The target is UPF0292 protein AF_0905 from Archaeoglobus fulgidus.

Target sequence: MEDYKPFFEAIDELKEKSENGWVVVVEGKKDVRSLRAIGVSGEIVVFTGYASTADTLKDRKVIILTDSDAKGMEIEKGLVEALKTYGKIPDVEIKRKIFSNVRKEISKVEEISAFYEKISGIEL

Starting antibody Fv, with heavy chain (HC) and light chain (LC) each numbered sequentially: VH: EVQLVQSGAEVKKPGSSVKVSCKASGGTFSDYAISWVRQAPGQGLEWMGRIIPIFGDANYAQKFQGRVTITADESTSTAYMELSSLRSEDTAVYYCARESYTYGSRYYFDYWGQGTLVTVSS VL: NFMLTQPHSVSESPGKTVTISCTRSSGSIADNYVKWYQQRPGSAPTTVIYEDNQRPSGVPDRFSGSIDSSSNSASLTISGLKTEDEADYYCQSYDSSTYHWVFGGGTKLTVL

Predicted structure:
Amino acid sequence: MEDYKPFFEAIDELKEKSENGWVVVVEGKKDVRSLRAIGVSGEIVVFTGYASTADTLKDRKVIILTDSDAKGMEIEKGLVEALKTYGKIPDVEIKRKIFSNVRKEISKVEEISAFYEKISGIEL
Amino acid sequence: EVQLVQSGAEVKKPGSSVKVSCKASGGTFSDYAISWVRQAPGQGLEWMGRIIPIFGDANYAQKFQGRVTITADESTSTAYMELSSLRSEDTAVYYCARESYTYGSRYYFDYWGQGTLVTVSS
Amino acid sequence: NFMLTQPHSVSESPGKTVTISCTRSSGSIADNYVKWYQQRPGSAPTTVIYEDNQRPSGVPDRFSGSIDSSSNSASLTISGLKTEDEADYYCQSYDSSTYHWVFGGGTKLTVL
């Protein structure tokens, strides 16, 4: 087995934070479906615009989980900036931990559930 | 309702510059990226670049790098595209377009300005 | 860093079905979502397909999109052609290597 331990640890951290009131921001409904399939149980918000999404989340603990590609990084950067106006610092490190060791295989959040199933052997 | 209203047609000399405005209404200006797309007579659509107004960064197609500047003014909900060192081949209709982030969809241009004809002639 | 190639023109009779292709020159067509725009003469483009095969509200279900990985292409299919469908059609995708949008060259659809 490839060394996917950091990937699984990052998924576990994501699930734990989600259970403890952190809101996960994603790019679309396929991402929501993927995260639910791997057991993310807390609130998931779909990005609808920089200012509007930040305003919705201004009083919340936030994890930004956009795709690990150029567009997803652009959205992350803009949302971090928008949340800064409310004095909020979102978690952007869980995304980096999830994708840093699997970037050659997947780059989109919607791919996580199928990939998790493939490398773990667990049918979701 | 969302509208993008552009400034009027312009006639320019080669070597000069043009600045086209795009005023957004009916939405939250700081939610979206604004792209600029041009279309020469009888030709296809060509993406020039975009700006994300909330942090002011612009991104340009390589063909236009060094000649195009895209800016935004959040207080007036207006984006601008300036193209310098104009040549006759820059004669085109210039469109602004808003990038959508609609729930369940990703990244298409959901609203377009009416277009601004820029004619470059001697 | 890639080009999207479309046929210059296609024509078909009212009531029939037409398919417009969009072939990606390098990398996989499946790597990024494909969008399709309709442009009537003198008008700004409007979206008819996004996310490869999704329709915005108000676009008739006779418009459909598909991806064919074996030919590295996307297709816009218009069934039950109407004279009002006569327009230019453009595909679009994102180039992740340059962070730029890429348009296809466009296809003129004539309904005869």
């Amino acid at each position: 087995m490839e060394d996917y331990k950091p990937f699984f640890e990052a998924i576990d951290e994501l699930k734990e934070k989600s259970e403890n009131g952190w809101v996960v921001v994603v790019e679309g409904k396929k991402d929501v479906r993927s995260l639910r399939a791997i057991g993310v149980s807390g609130e998931i918000v779909v990005f609808t615009g920089y200012a509007s999404t930040a305003d919705t989340l201004k009083d919340r603990k936030v994890i930004i989980l956009t795709d690990s590609d150029a567009k997803g990084m652009e959205i992350e950067k803009g949302l971090v900036e928008a949340l800064k106006t409310y004095g909020k610092i979102p978690d952007v490190e869980i995304k980096r931990k999830i994708f840093s060791n699997v970037r050659k295989e997947i780059s989109k959040v919607e791919e996580i559930s199928a990939f998790y199933e493939k490398i773990s052997g667990i049918e979701l | 309702e969302v509208q993008l209203v552009q400034s009027g047609a312009e006639v320019k000399k080669p070597g000069s510059s043009v600045k086209v405005s795009c005023k957004a209404s009916g939405g939250t200006f700081s939610d979206y990226a604004i792209s600029w797309v041009r279309q020469a007579p009888g030709q296809g659509l060509e993406w020039m670049g975009r700006i994300i107004p909330i942090f002011g960064d612009a991104n340009y197609a390589q063909k236009f790098q060094g000649r195009v500047t895209i800016t935004a003014d959040e207080s007036t909900s207006t984006a601008y595209m300036e193209l310098s060192s104009l040549r006759s081949e820059d004669t085109a209709v210039y469109y602004c377009a808003r990038e959508s982030y609609t729930y369940g969809s990703r990244y298409y241009f959901d609203y377009w300005g009416q277009g601004t004809l820029v004619t470059v002639s001697s | 860093n890639f080009m999207l190639t479309q046929p210059h023109s296609v024509s078909e009779s009212p009531g029939k079905t037409v398919t417009i292709s969009c072939t990606r020159s390098s990398g996989s067509i499946a790597d990024n979502y494909v969008k399709w725009y309709q442009q009537r003469p003198g008008s700004a483009p409007t979206t008819v397909i996004y996310e490869d095969n999704q329709r915005p509200s108000g676009v008739p279900d006779r418009f459909s999109g598909s991806i064919d990985s074996s030919s590295n292409s996307a297709s816009l299919t218009i069934s039950g052609l109407k004279t009002e469908d006569e327009a230019d059609y453009y595909c679009q995708s994102y180039d992740s290597s340059t962070y730029h949008w890429v348009f296809g060259g466009g296809t003129k659809l004539t309904v005869l």

All structures here are computed models, and the binding outcomes are predictions drawn from them rather than measurements.

## Design 1: HC 102, 103, 104 and 106

Is swapping HC Thr102 to Tyr, Tyr103 to Arg, Gly104 to Asp and Arg106 to Gly a predicted downgrade from the starting design? No, it is an upgrade and becomes the template, the best design so far.

The starting antibody has no reliable placement on the target. Now HC Asp104 rests against target Gly28 and Lys29 and hydrogen-bonds to the Lys29 backbone. The other new CDR-H3 residues make no steady contact, though any could share the credit.

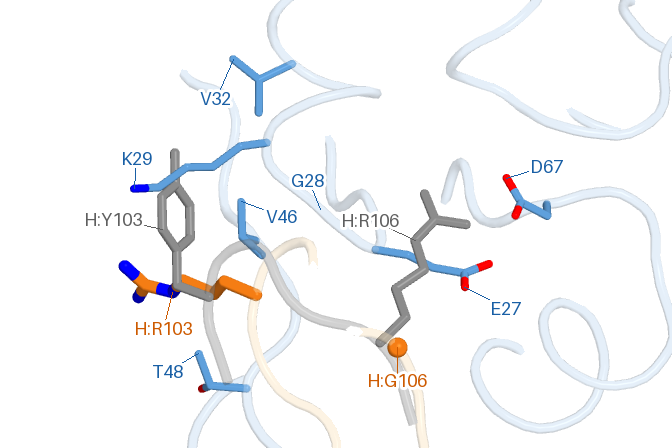
HC Tyr103 to Arg and Arg106 to Gly, with old side chains gray, new ones orange, and target residues including Glu27, Gly28 and Lys29 blue. In every panel, a dashed line is a polar contact in that particular model; the description keeps to bonds found in a majority of the models.

## Design 2: HC 103, 104 and 105

Does swapping HC Arg103 to Asp, Asp104 to Ser and Ser105 to Arg compromise predicted binding? Yes, it does, so the template stays.

The complex can no longer be modeled with confidence. Of these residues, only HC Asp104 has steady target contacts in the template, making its loss a plausible cause.

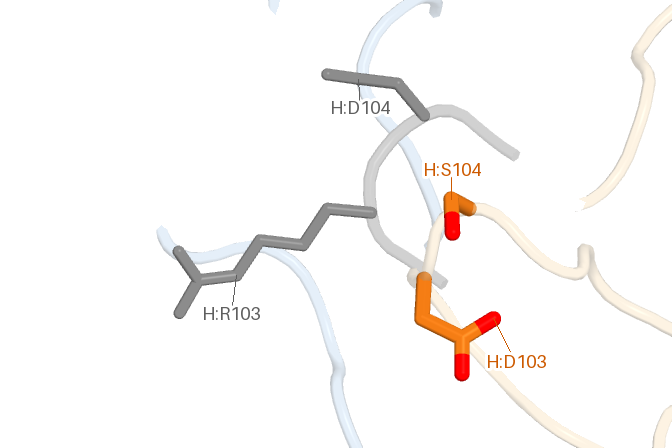
HC Arg103 to Asp and Asp104 to Ser, with the old binder laid onto the new pose and no target residue close enough to draw.

## Design 3: HC 104

Is the HC Asp104 to Pro variant expected to bind less well than the template? Yes, less well, and the swap is dropped.

The hold on target Gly28 and Lys29 gives way to an uncertain pose. Proline lacks aspartate's hydrogen-bonding side chain and restricts the backbone, and either could unsettle this loop.

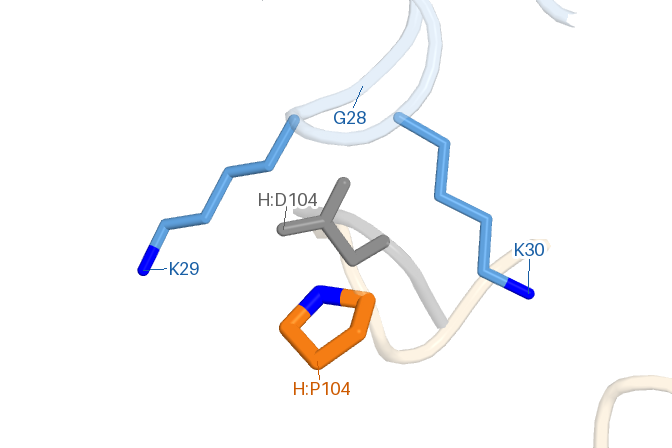
HC Asp104 to Pro beside target Gly28, Lys29 and Lys30.

## Design 4: HC 100, 103 and 104

Should swapping HC Ser100 to Gly, Arg103 to His and Asp104 to Ser count as a downgrade? Yes, a predicted downgrade, and the template stands.

Again no dependable pose emerges. Serine may be a poor substitute for aspartate beside target Lys29. The other two positions have no steady target contacts in the template but could affect the loop's shape.

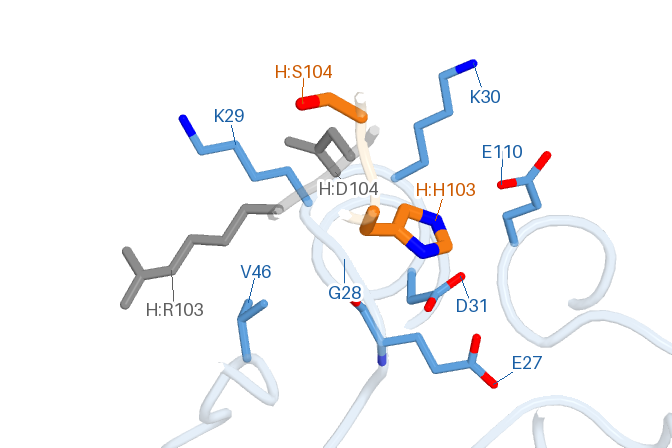
HC Arg103 to His and Asp104 to Ser near target residues including Gly28, Lys29 and Lys30.

## Design 5: HC 104 and 105

Does swapping HC Asp104 to Gly and Ser105 to Thr compromise predicted binding? No, it roughly matches the template, which is retained.

The aspartate that meets target Gly28 and Lys29 is gone and the pose is uncertain, so contacts do not explain the tie. Losing Asp104 is evidently not always costly.

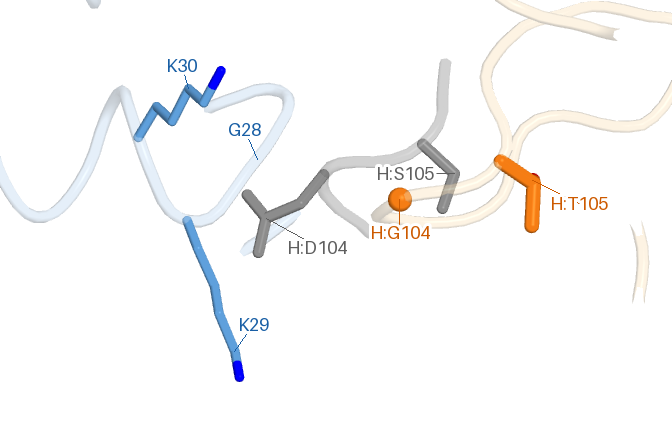
HC Asp104 to Gly and Ser105 to Thr beside target Gly28, Lys29 and Lys30.

## Design 6: HC 55 and LC 96

Is the variant with HC Phe55 to Lys and LC Ser96 to Glu predicted to bind less well? No, far better, and both swaps enter the template.

In CDR-H2, HC Phe55 lies against target Lys77 and Glu81. Lysine keeps these helix contacts, adds target Gly78 and may complement the charge of Glu81. In CDR-L3, LC Ser96 grazes target Ala70, and glutamate also brushes target Asp69.

Elsewhere, HC Tyr101 gains packing on target Ile75 and HC Tyr107 a hydrogen bond to target Tyr50. Target Lys71 loses a repulsive neighbor, HC Arg50, but also its salt bridge with HC Glu99. The gain may reflect this wider adjustment and cannot be assigned to either swap alone.

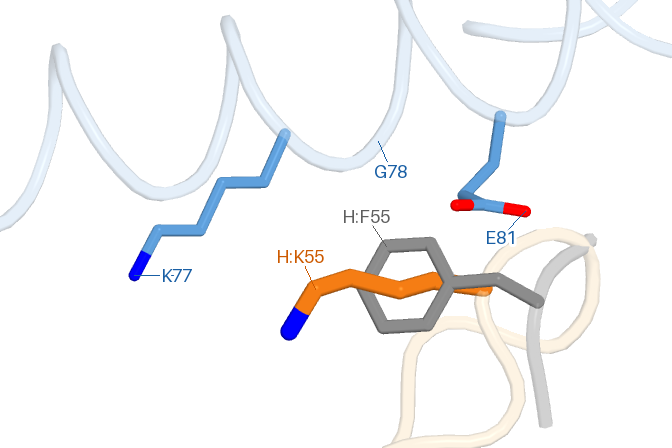
HC Phe55 to Lys beside target Lys77, Gly78 and Glu81.

## Design 7: HC 106

Is HC Gly106 to Asp a downgrade from the template? Yes, it is predicted to be, so glycine stays.

Glycine makes no steady contact, and aspartate only skims target Lys71. HC Asp104 gains a salt bridge to target Lys29 but leaves Gly28, while HC Asp31 loses a backbone hydrogen bond with target Tyr50. Glycine may allow a loop shape that seats the antibody better.

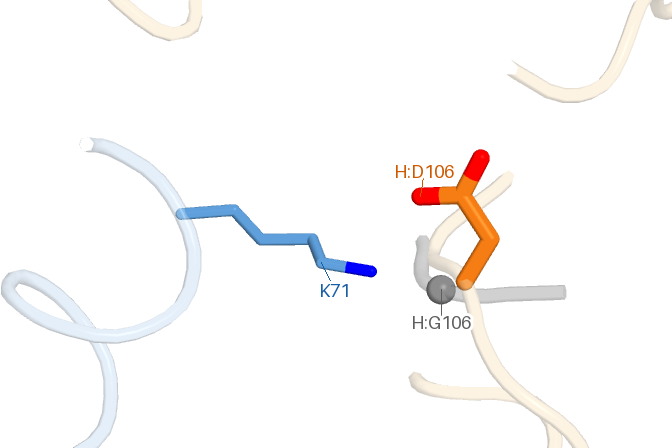
HC Gly106 to Asp beside target Lys71.

## Design 8: HC 104 and LC 32

Does swapping HC Asp104 to Gly and LC Asn32 to Asp compromise predicted binding? Yes, severely, and neither swap is kept.

In this template, HC Asp104 nestles against target Gly28, Lys29 and Lys30 and hydrogen-bonds to the backbone of both lysines. Glycine holds none of these, and HC Tyr101 also loses its grip on target Glu27. LC Asp32 forms a salt bridge with target Lys71 where asparagine had no steady contact, but the losses appear to outweigh it.

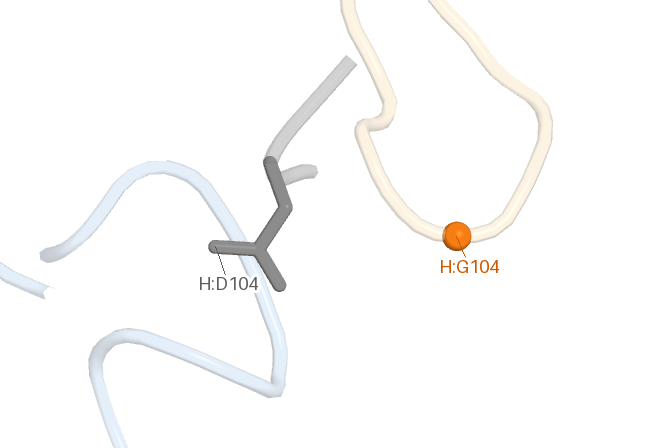
HC Asp104 to Gly, with the old binder laid onto the new pose and no target residue near enough to show.

## Design 9: HC 33 and 55

Is the variant with HC Ala33 to His and Lys55 to Tyr expected to bind less well? No, better, and it becomes the template.

In CDR-H1, HC Ala33 has no steady contact, whereas the larger, polar histidine packs against target Tyr50 and hydrogen-bonds to it. HC Tyr55 covers the same target residues as lysine, suggesting that a positive charge is not required there. HC Asp57 also gains a salt bridge to target Lys77, and HC Asn59 a hydrogen bond to target Glu74. Neither swap is tested alone, so their shares are unknown.

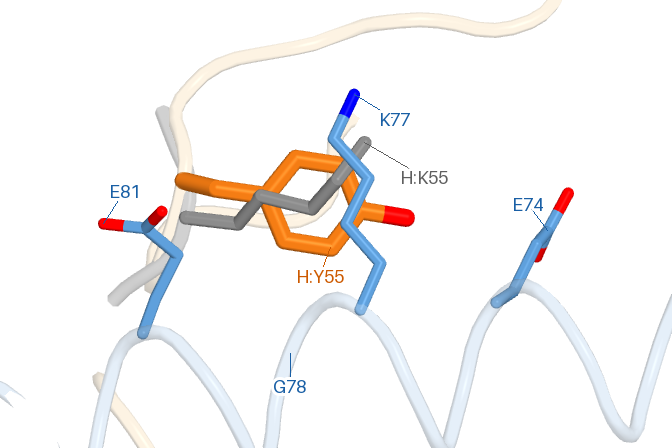
HC Lys55 to Tyr beside target Glu74, Lys77, Gly78 and Glu81.

## Design 10: HC 105

Should HC Ser105 to Arg be considered a downgrade? Yes, the prediction is worse, and serine stays.

Serine has no steady contact, while arginine forms salt bridges with target Asp31, Asp67 and Glu110. However, it also approaches the like-charged target Lys108, and HC Asp104 loses its contact with target Gly28 and its backbone bond to Lys29. The new salt bridges seem not to repay those costs.

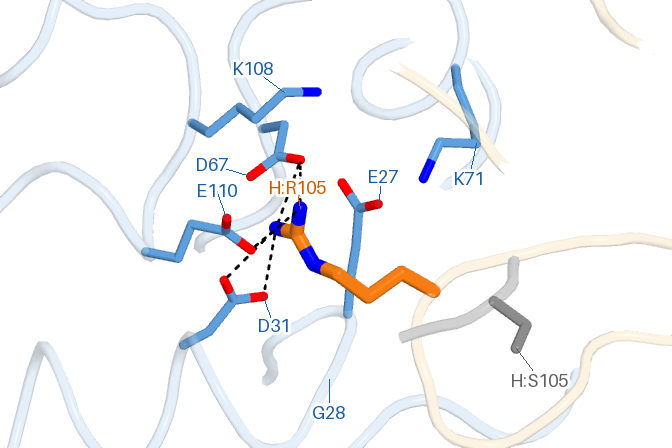
HC Ser105 to Arg among target residues including Asp31, Asp67, Lys108 and Glu110.

## Design 11: HC 59

Does HC Asn59 to Tyr compromise predicted binding? Yes, it does, and the template is unchanged.

Asparagine hydrogen-bonds to target Glu74, which the bulkier tyrosine only grazes. HC Asp104 also loses its bonds to the backbone of target Lys29 and Lys30. The ring may shift the whole antibody, at a cost that a new salt bridge between LC Glu96 and target Lys71 does not cover.

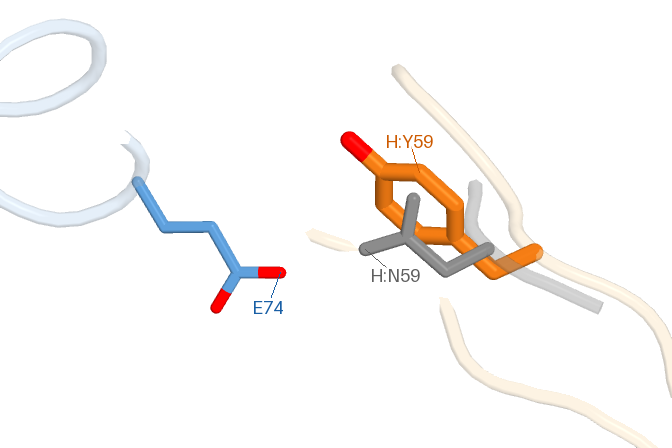
HC Asn59 to Tyr beside target Glu74.

## Design 12: HC 30

Is the HC Ser30 to Leu variant predicted to bind less well? No, about as well, and the template keeps serine.

Both residues make only glancing contact with target Tyr50 and Ala51. This position probably sits at the rim, where a larger hydrophobic side chain finds little to bury.

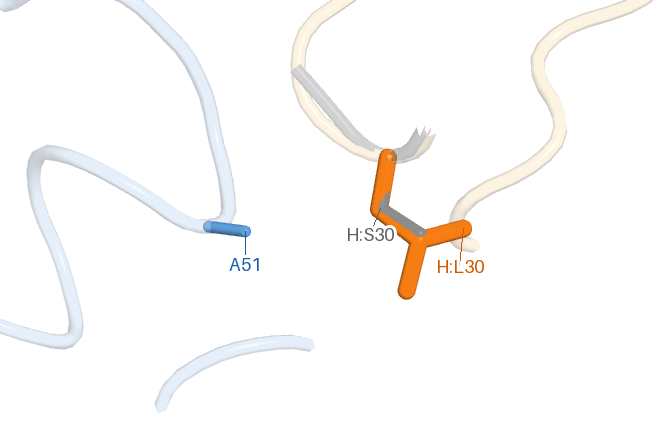
HC Ser30 to Leu beside target Ala51.

## Design 13: HC 105 and 106

Is combining HC Ser105 to Arg with Gly106 to Asp a downgrade? Yes, a predicted downgrade, and the pair is set aside.

Neither original residue steadily touches the target. HC Asp106 now forms a salt bridge with target Lys71, but HC Arg105 sits near the positive target Lys30, and HC Tyr101 loses its packing against target Glu27 and Ile75. Repulsion and lost packing probably outweigh the gain.

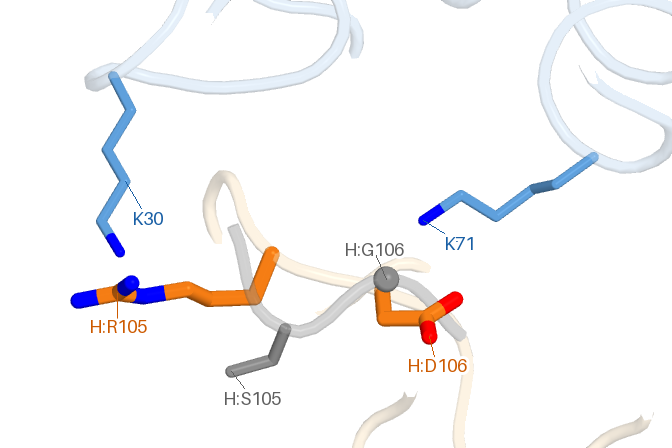
HC Ser105 to Arg and Gly106 to Asp beside target Lys30 and Lys71.

## Design 14: HC 107

Does HC Tyr107 to Trp compromise predicted binding? No, it roughly matches the template, which keeps tyrosine.

Tyrosine hydrogen-bonds to target Tyr50 and leans on Ile75. Tryptophan instead lies against target Phe47, Tyr50 and Lys71, while LC Tyr94 and Tyr99 lose packing on the target. The larger ring appears to trade one set of contacts for another of similar worth.

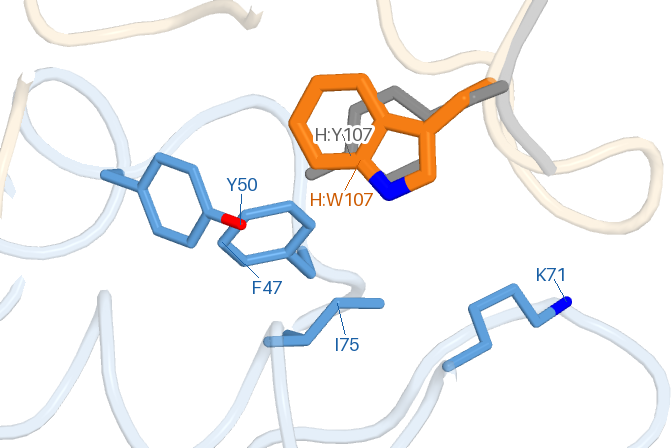
HC Tyr107 to Trp among target Phe47, Tyr50, Lys71 and Ile75.

## What the predictions favor

Design 9 is the best overall, with a confidently modeled interface and far better predicted binding than the start. It carries HC His33, Tyr55, Tyr102, Arg103, Asp104 and Gly106, plus LC Glu96.

Final sequence: VH: EVQLVQSGAEVKKPGSSVKVSCKASGGTFSDYHISWVRQAPGQGLEWMGRIIPIYGDANYAQKFQGRVTITADESTSTAYMELSSLRSEDTAVYYCARESYYRDSGYYFDYWGQGTLVTVSS VL: NFMLTQPHSVSESPGKTVTISCTRSSGSIADNYVKWYQQRPGSAPTTVIYEDNQRPSGVPDRFSGSIDSSSNSASLTISGLKTEDEADYYCQSYDESTYHWVFGGGTKLTVL

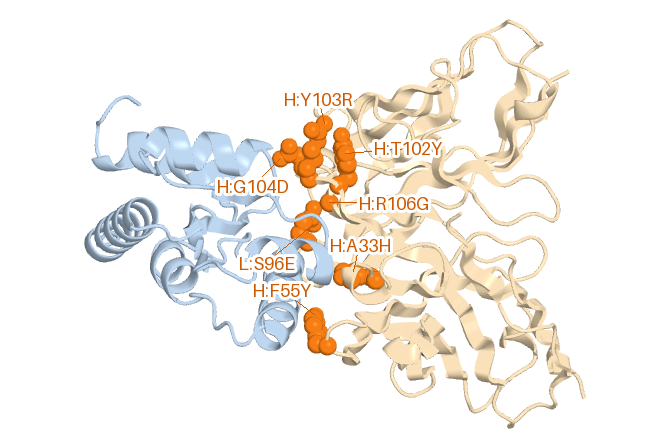
The final complex, with the target pale blue, the binder pale orange and side chains that differ from the start as orange spheres.

Along target Glu27 to Lys30, the predictions favor side chains that hydrogen-bond to the backbone, namely HC Tyr101 and Asp104. Around target Tyr50, they favor polar rings at HC 33 and 107, supported by HC Asp31. Tryptophan serves about as well as tyrosine at HC 107.

The target helix from Ala70 to Ala82 takes packing from HC Ile52, Ile54 and Tyr55 and from LC Tyr94 and Tyr99. Its charges are met by HC Arg50 and the compact, polar Asn59 at target Glu74, and by HC Asp57 at target Lys77.

The predictions disfavor arginine at HC 105, aspartate at HC 106, tyrosine at HC 59 and most designs that replace HC Asp104. They give little reason to add a salt bridge at the expense of existing backbone hydrogen bonds and packing.